Biochemist: The target is archaeal DNA polymerase subunit beta: MVRRETLRKNFAFLEDRVLGILLYGSRVHESITSRSDNDICIVIGRRDPSLMQEIYEAVWRTIDVRGLNLDVKVFEELPLHIQVSIIHHHELLLSKNTSDLYEYFYMYRKRWKDQKHRQKLSKEEKQRLLRK

The starting nanobody, numbered sequentially, is: QVQLQESGGGLVQAGGSLRLSCAASGTIGRLAKMGWYRQAPGKERELVAGITDGGIKPYADSVKSRFTISRDNAKNTVYLQMNSLKPEDTAVYYCAANHEGSLTFQYWGQGTQVTVSS

Structure prediction before any mutation:
């Protein structure tokens, strides 16, 4: 299992370019059969295709060649339910401004709350129709 | 599980060309990312070229105008066309792949030797 200090060093080159870098997933479990013992999530903080391409290239040139068995994801490319799971269960590795990071997370929690609310109304609307 | 099998390596004279192929098999799903790495004896492994299903194709600076990566999604196969080969291109070339949602490569081939003689 890779130490947090080593993880921070390997991702430090992104600290000024992204909103935050998170450790998440099954790191706290004893299972070593997990294919991704070190799940890393890069939070860019915006939709920026040029920056996403730069991050892909940087990860491939620096992270993958170091043999650390890391699974690296970009927060903005994940489905909403995975994004919310990460928001609820992570450790912060790097961030220049944690307030901005958690304000950004709030947008996703609000979006998830709205999606659950719409699903509830759809059920209630169906039940109302069936009463006729 | 995904298994990767490289082919097309060998011995070639400087200035020559080779085409490497890497076929994926097993419980494949969508391989969002494929690429080639190389490692010469006593040196660190380095990225040669990568390709995503969205069209991102990073190349190492040392190969940029000479090598071309491409993929055939129907065959789950990635190719590396290597032109104007130099002795410093001599290395074991490894194919790599992963599913969508991850930037890193989790599946690796066993490698194919490319030797460029002067």
């Amino acid at each position: 299992m890779v130490r947090r200090e080593t993880l921070r060093k390997n991702f430090a080159f992104l600290e000024d370019r992204v909103l935050g870098i998170l450790l998440y997933g099954s790191r706290v479990h004893e299972s070593i059969t997990s294919r991704s013992d070190n799940d890393i999530c890069i939070v860019i903080g915006r939709r920026d295709p040029s920056l996403m391409q730069e991050i892909y290239e940087a990860v491939w040139r620096t992270i993958d060649v170091r043999g650390l068995n890391l699974d690296v994801k970009v927060f903005e490319e994940l489905p909403l339910h995975i994004q919310v799971s990460i928001i609820h269960h992570h450790e912060l590795l790097l961030s220049k401004n944690t307030s901005d990071l958690y304000e950004y997370f709030y947008m996703y929690r609000k979006r998830w709350k709205d999606q659950k609310h719409r699903q509830k109304l759809s059920k209630e609307e169906k039940q109302r129709l069936l009463r006729k | 599980q995904v298994q990767l099998q490289e082919s097309g390596g060998g011995l070639v004279q400087a200035g020559g060309s080779l085409r490497l192929s890497c076929a994926a098999s097993g419980t494949i799903g969508r391989l969002a990312k494929m690429g080639w790495y190389r490692q010469a004896p006593g040196k660190e492994r380095e990225l040669v070229a990568g390709i995503t299903d969205g069209g991102i194709k990073p190349y190492a600076d040392s190969v940029k105008s000479r090598f071309t990566i491409s993929r055939d999604n129907a065959k789950n196969t990635v190719y590396l066309q290597m032109n104007s080969l130099k002795p410093e291109d001599t290395a074991v070339y490894y194919c790599a792949a992963n599913h969508e949602g991850s930037l890193t490569f989790q599946y690796w081939g066993q490698g194919t030797q490319v030797t460029v003689s002067s």

Structural biologist: Every structure and outcome here is computed, with no experimental confirmation.

Biochemist: How does p.Thr104Tyr, in the binder's CDR3, affect affinity?

Structural biologist: Predicted affinity falls sharply. Thr104 rests against target Asp64, Leu70 and Val72, hydrogen-bonding to the backbone of the latter two. Tyrosine probably cannot reproduce that close fit, and the binder has no reliable placement.

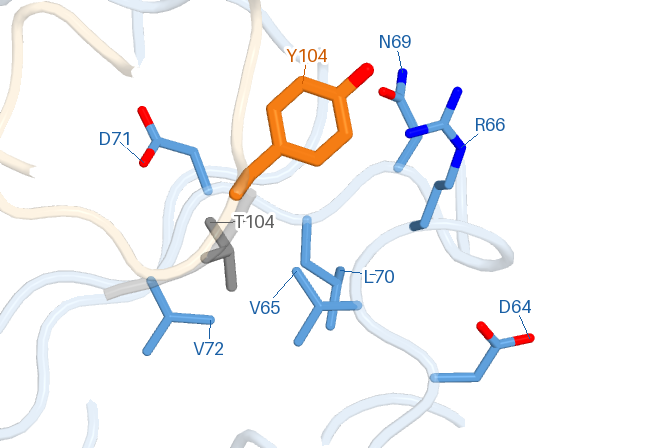
p.Thr104Tyr near target Asp64, Leu70 and Val72, with old side chains gray, new ones orange and target residues blue. The close-ups each come from a single predicted structure, whose polar contacts are dashed; the discussion ignores those that don't recur across predictions.

Biochemist: Gain, loss or no change from p.Ile56Trp in CDR2 with p.Gly101Tyr in CDR3?

Structural biologist: A large predicted loss. Ile56 lies against target Gln53 and Tyr56, while Gly101 grazes target Val72, Lys73 and Leu78. Both swaps add bulk, but with the docking uncertain, neither can be singled out.

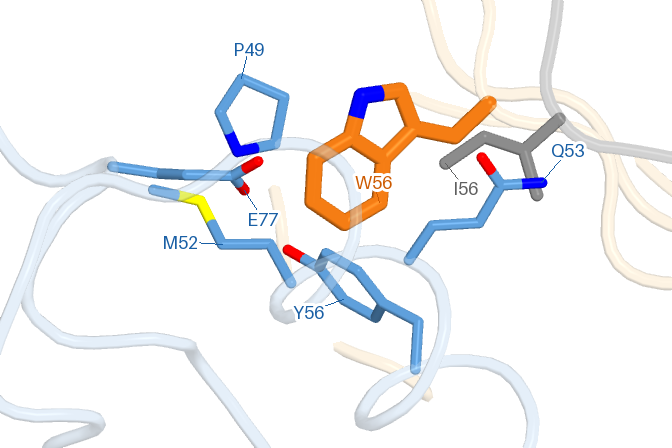
p.Ile56Trp near target Gln53 and Tyr56.

Biochemist: Do p.Phe105Tyr and p.Tyr107Gln, both in CDR3, impair binding?

Structural biologist: Yes, severely, the prediction says. Phe105 leans on target Trp60 and its backbone hydrogen-bonds to target Asp64; Tyr107 has no consistent contact. The added hydroxyl may suit that packing poorly, but no dependable complex emerges to show it.

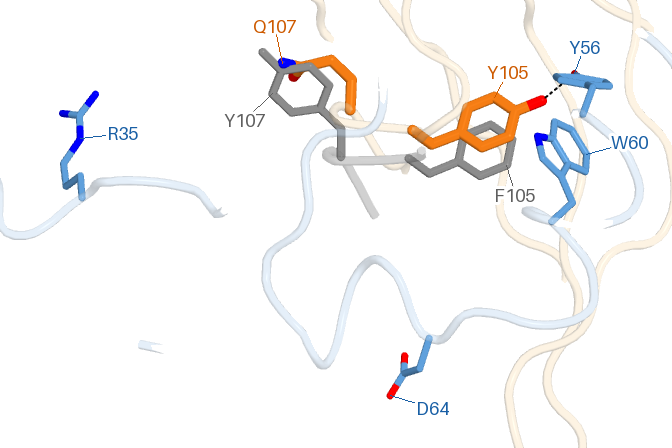
p.Phe105Tyr and p.Tyr107Gln, with target Trp60 and Asp64.

Biochemist: Should I worry about p.Gly50Leu with p.Tyr59Trp in CDR2?

Structural biologist: Yes, predicted binding is far worse. Gly50 just brushes target Trp60, and Tyr59's backbone hydrogen-bonds to target Arg61. Crowding is possible, though the variant's position is too uncertain to tell.

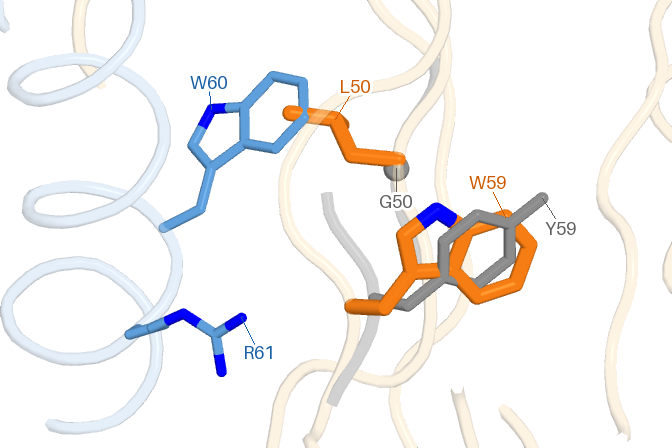
p.Gly50Leu and p.Tyr59Trp overlaid on the earlier pose, with target Trp60 and Arg61.

Biochemist: Assess p.Ser102Tyr with p.Tyr107Arg in CDR3.

Structural biologist: Computed affinity drops steeply. Ser102 hydrogen-bonds to target Asp71 and the backbone of Val72. A long aromatic side chain could disrupt that, but no convincing arrangement appears, and Arg107 may share the blame.

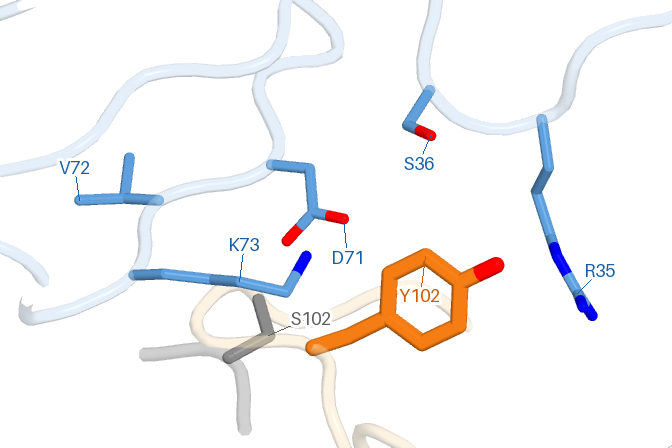
p.Ser102Tyr overlaid on the earlier pose, near target Asp71 and Val72.

Biochemist: Gain, loss or no change from p.Tyr59Arg in CDR2?

Structural biologist: Essentially no predicted change. Arginine keeps the hydrogen bond to target Arg61, plausibly because the backbone makes it. Binder Thr52 also meets target Tyr56, but the starting design remains the current lead.

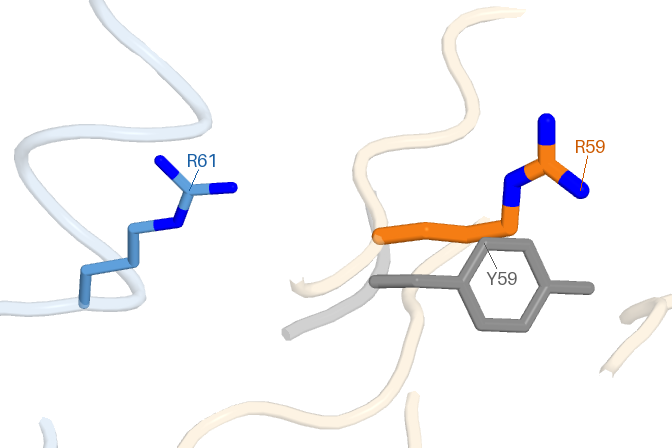
p.Tyr59Arg beside target Arg61.

Biochemist: Does p.Gly101Ala with p.Phe105Tyr, in CDR3, harm binding?

Structural biologist: Yes, greatly, as modelled, and the binder cannot be placed with confidence. Alanine adds a methyl near target Lys73, and tyrosine again replaces the phenylalanine against target Trp60. That recurrence casts suspicion on Tyr105 without isolating it.

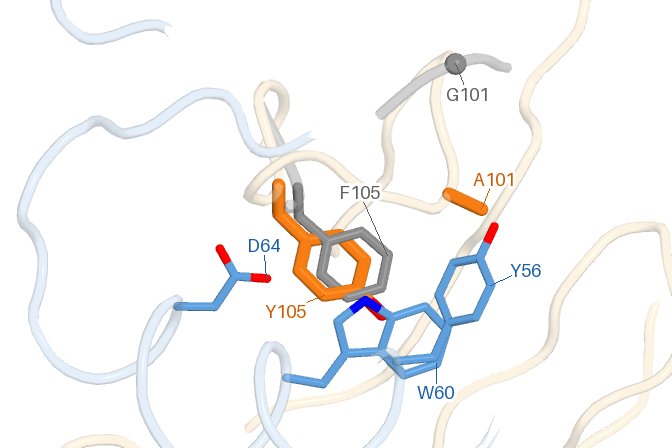
p.Gly101Ala and p.Phe105Tyr overlaid on the earlier pose, with target Trp60 and Asp64.

Biochemist: Might p.Gly50Met in CDR2 and p.Thr104Lys in CDR3 wreck binding?

Structural biologist: No, predicted binding stays about level, though the binder docks differently. Met50 presses on target Trp60, while Lys104 trades threonine's contacts for a salt bridge with target Asp37. These may offset what is lost. Neither swap is kept.

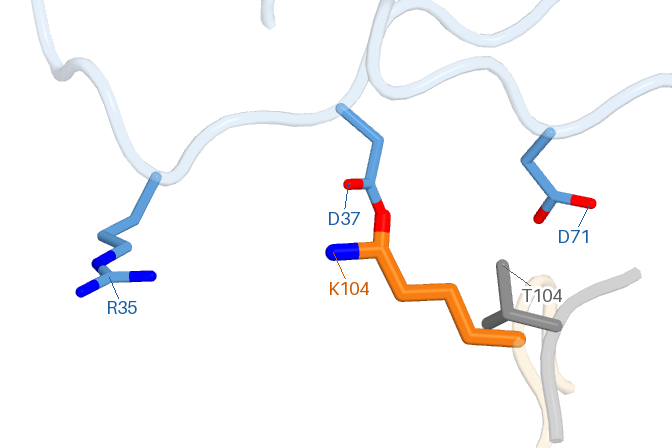
p.Thr104Lys near target Asp37, with the old binder overlaid on the new pose.

Biochemist: What do p.Pro58Met in CDR2 and p.Phe105Trp in CDR3 do to affinity?

Structural biologist: Predicted affinity plunges. Pro58 sits against target Glu57 and Trp60, and Phe105 also touches that tryptophan. Enlarging both could crowd it, but there is no trustworthy docking to check.

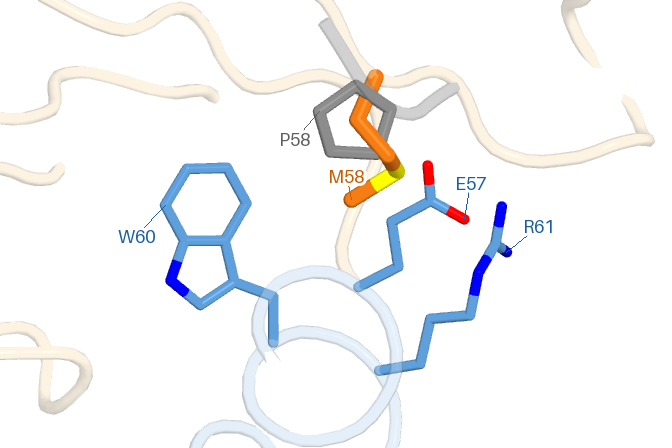
p.Pro58Met overlaid on the earlier pose, near target Glu57 and Trp60.

Biochemist: Gain, loss or no change from p.Gly50Phe with p.Tyr59Phe in CDR2?

Structural biologist: A heavy predicted loss, with the placement unresolved. Removing Tyr59's hydroxyl should spare its backbone bond, so I suspect Phe50. A rigid ring beside target Trp60 may be harder to accommodate than flexible methionine.

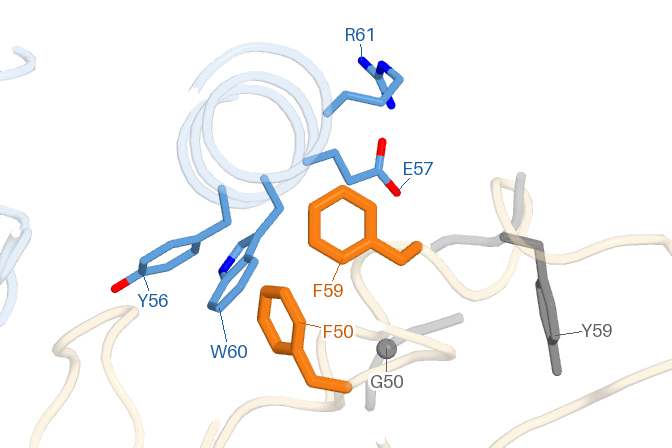
p.Gly50Phe and p.Tyr59Phe, with target Trp60 and Arg61.

Biochemist: Do p.Lys33Asn in CDR1 and p.Pro58Ile in CDR2 impair binding?

Structural biologist: No, predicted binding improves, making this the current lead. Asn33 keeps lysine's contact with target Trp60 but loses Tyr56. Ile58 reaches that tyrosine while retaining target Glu57 and Trp60, and framework Leu47 gains target Arg61. Isoleucine may cover this aromatic helix face better, though the credit cannot be divided.

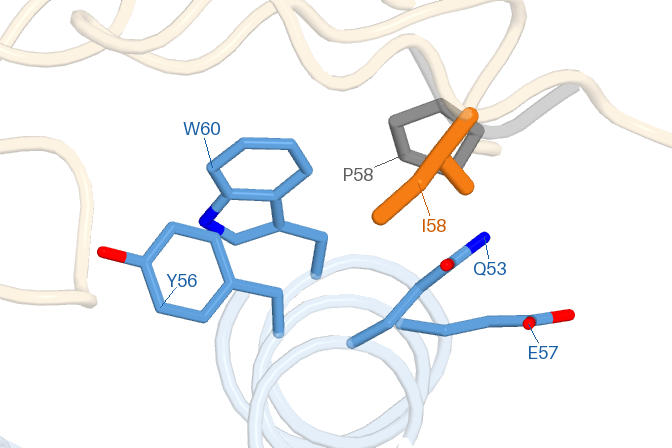
p.Pro58Ile among target Tyr56, Glu57 and Trp60.

Biochemist: Should p.Gly101Tyr alone, in CDR3, worry me?

Structural biologist: No, it is predicted to strengthen binding, and it joins the current lead. Where glycine hardly made contact, the ring nestles against target Lys73, Leu78, Pro79 and Ile82, probably burying a largely hydrophobic patch. The earlier loss with this swap may therefore reflect Trp56 or the different background.

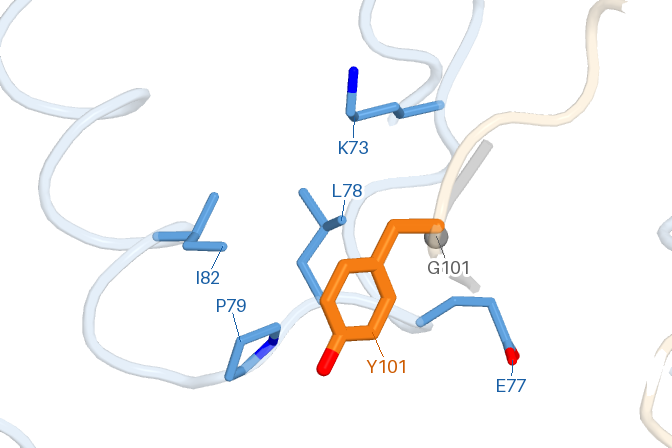
p.Gly101Tyr among target Lys73, Leu78, Pro79 and Ile82.

Biochemist: Evaluate p.Thr52Ser in CDR2 with p.Asn98Thr in CDR3.

Structural biologist: Modelled affinity rises, and both enter the current lead. Ser52 touches target Tyr56 as threonine did, and neither Asn98 nor Thr98 engages the target consistently. Binder Ile56 picks up target Tyr56, and Ile58 picks up target Gln53. The loop may settle more snugly, but the swapped residues' own contacts don't explain the gain.

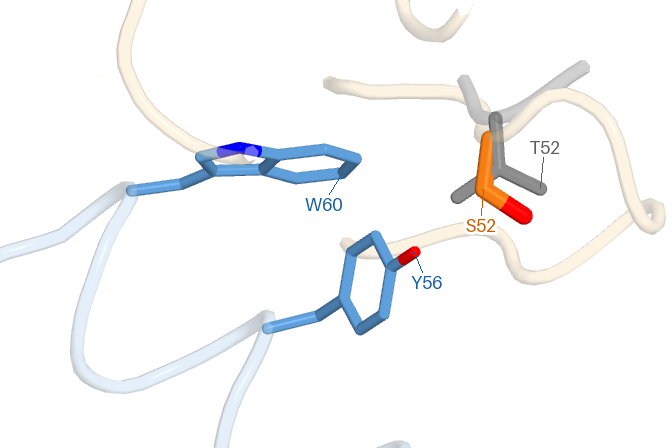
p.Thr52Ser near target Tyr56 and Trp60.

Biochemist: Gain, loss or no change from p.Asn33Ile in CDR1 with p.Ile58Pro in CDR2?

Structural biologist: A large predicted loss. Ile33 lets go of target Trp60, Pro58 exchanges target Gln53 for Tyr56, and the binder shifts. Framework Tyr37 loses target Val65 and its hydrogen bond to Trp60's backbone, and Leu47 loses target Arg61. New polar links to target Gln53 and Glu57 apparently cannot compensate. Proline was tolerated originally, so Ile33 is suspect, though untested alone.

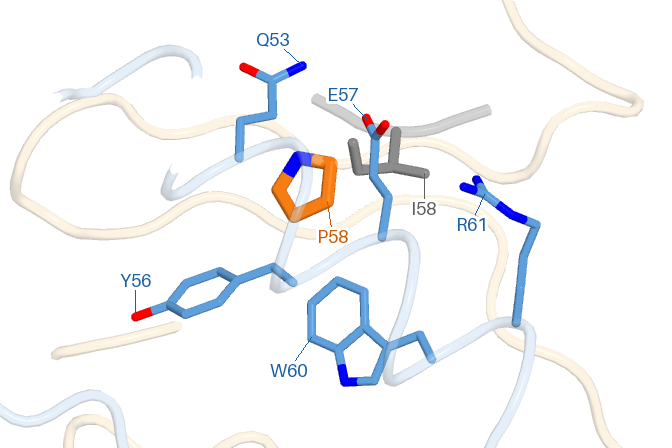
p.Ile58Pro near target Tyr56, Glu57 and Trp60.

Biochemist: Does p.Phe105Leu in CDR3 weaken binding?

Structural biologist: Yes, predicted binding worsens. Leucine holds neither the contact with target Trp60 nor the backbone bond to target Asp64. Hydrophobicity alone seems insufficient; phenylalanine's reach and flat shape probably matter.

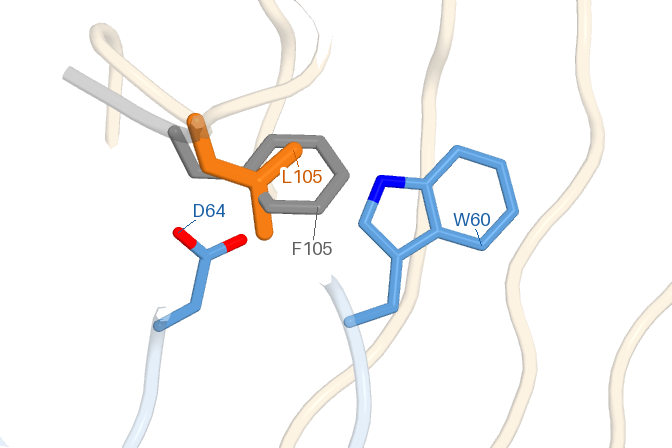
p.Phe105Leu near target Trp60 and Asp64.

Biochemist: Should I worry about p.Leu103Phe together with p.Phe105Leu in CDR3?

Structural biologist: Yes, predicted binding falls far below the current lead's. Phe103 keeps leucine's contacts with target Tyr56, Val59, Val72 and Val74, preserves its backbone bonds and adds target Ile55. But Leu105 is again disengaged, and binder Tyr37, Leu47 and Tyr101 lose target Val65, Trp60 and Lys73, respectively. Since Leu105 alone costs less, the larger ring may be displacing its neighbors.

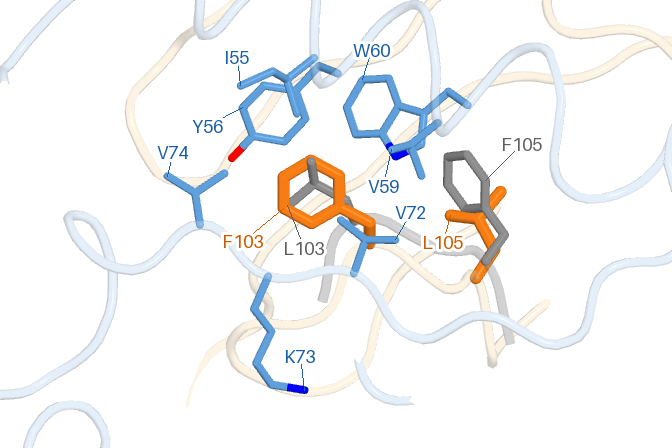
p.Leu103Phe and p.Phe105Leu, with target Ile55, Tyr56, Trp60 and Val72.

Biochemist: Which design comes out best?

Structural biologist: The one carrying p.Lys33Asn, p.Thr52Ser, p.Pro58Ile, p.Asn98Thr and p.Gly101Tyr. Its interface is confidently modelled, and its predicted binding far exceeds the start's.

Its sequence is: QVQLQESGGGLVQAGGSLRLSCAASGTIGRLANMGWYRQAPGKERELVAGISDGGIKIYADSVKSRFTISRDNAKNTVYLQMNSLKPEDTAVYYCAATHEYSLTFQYWGQGTQVTVSS

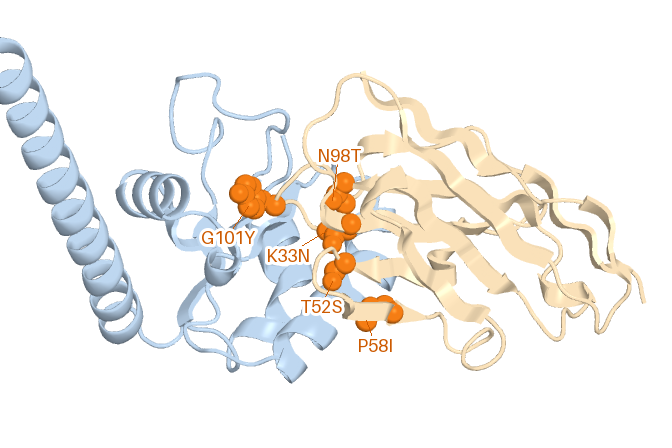
The final complex, target pale blue and binder pale orange, with side chains that differ from the start as orange spheres.

Biochemist: What does this target want from a binder?

Structural biologist: The predictions favor surrounding target Trp60 with binder Asn33, Leu47, Ile58 and especially Phe105, while Tyr37 hydrogen-bonds to its backbone. Small Ser52 and aliphatic Ile56 cover target Tyr56, and binder Asp61 forms a salt bridge with target Arg61.

In CDR3, they favor small hydroxyl side chains at 102 and 104 for hydrogen bonding along target Leu70 to Val72, and leucine at 103 between helix and strand. Tyrosine at 101, against the patch around target Leu78, is the only gain traced to a single swap.

They disfavor tyrosine at 104 and leucine at 105. With less certainty, since these swaps came in pairs, avoid larger aromatics at 105, rings at 50, 56, 102 and 103, and isoleucine at 33. Added bulk seems most useful where it reaches uncovered target surface while leaving the existing contacts in place.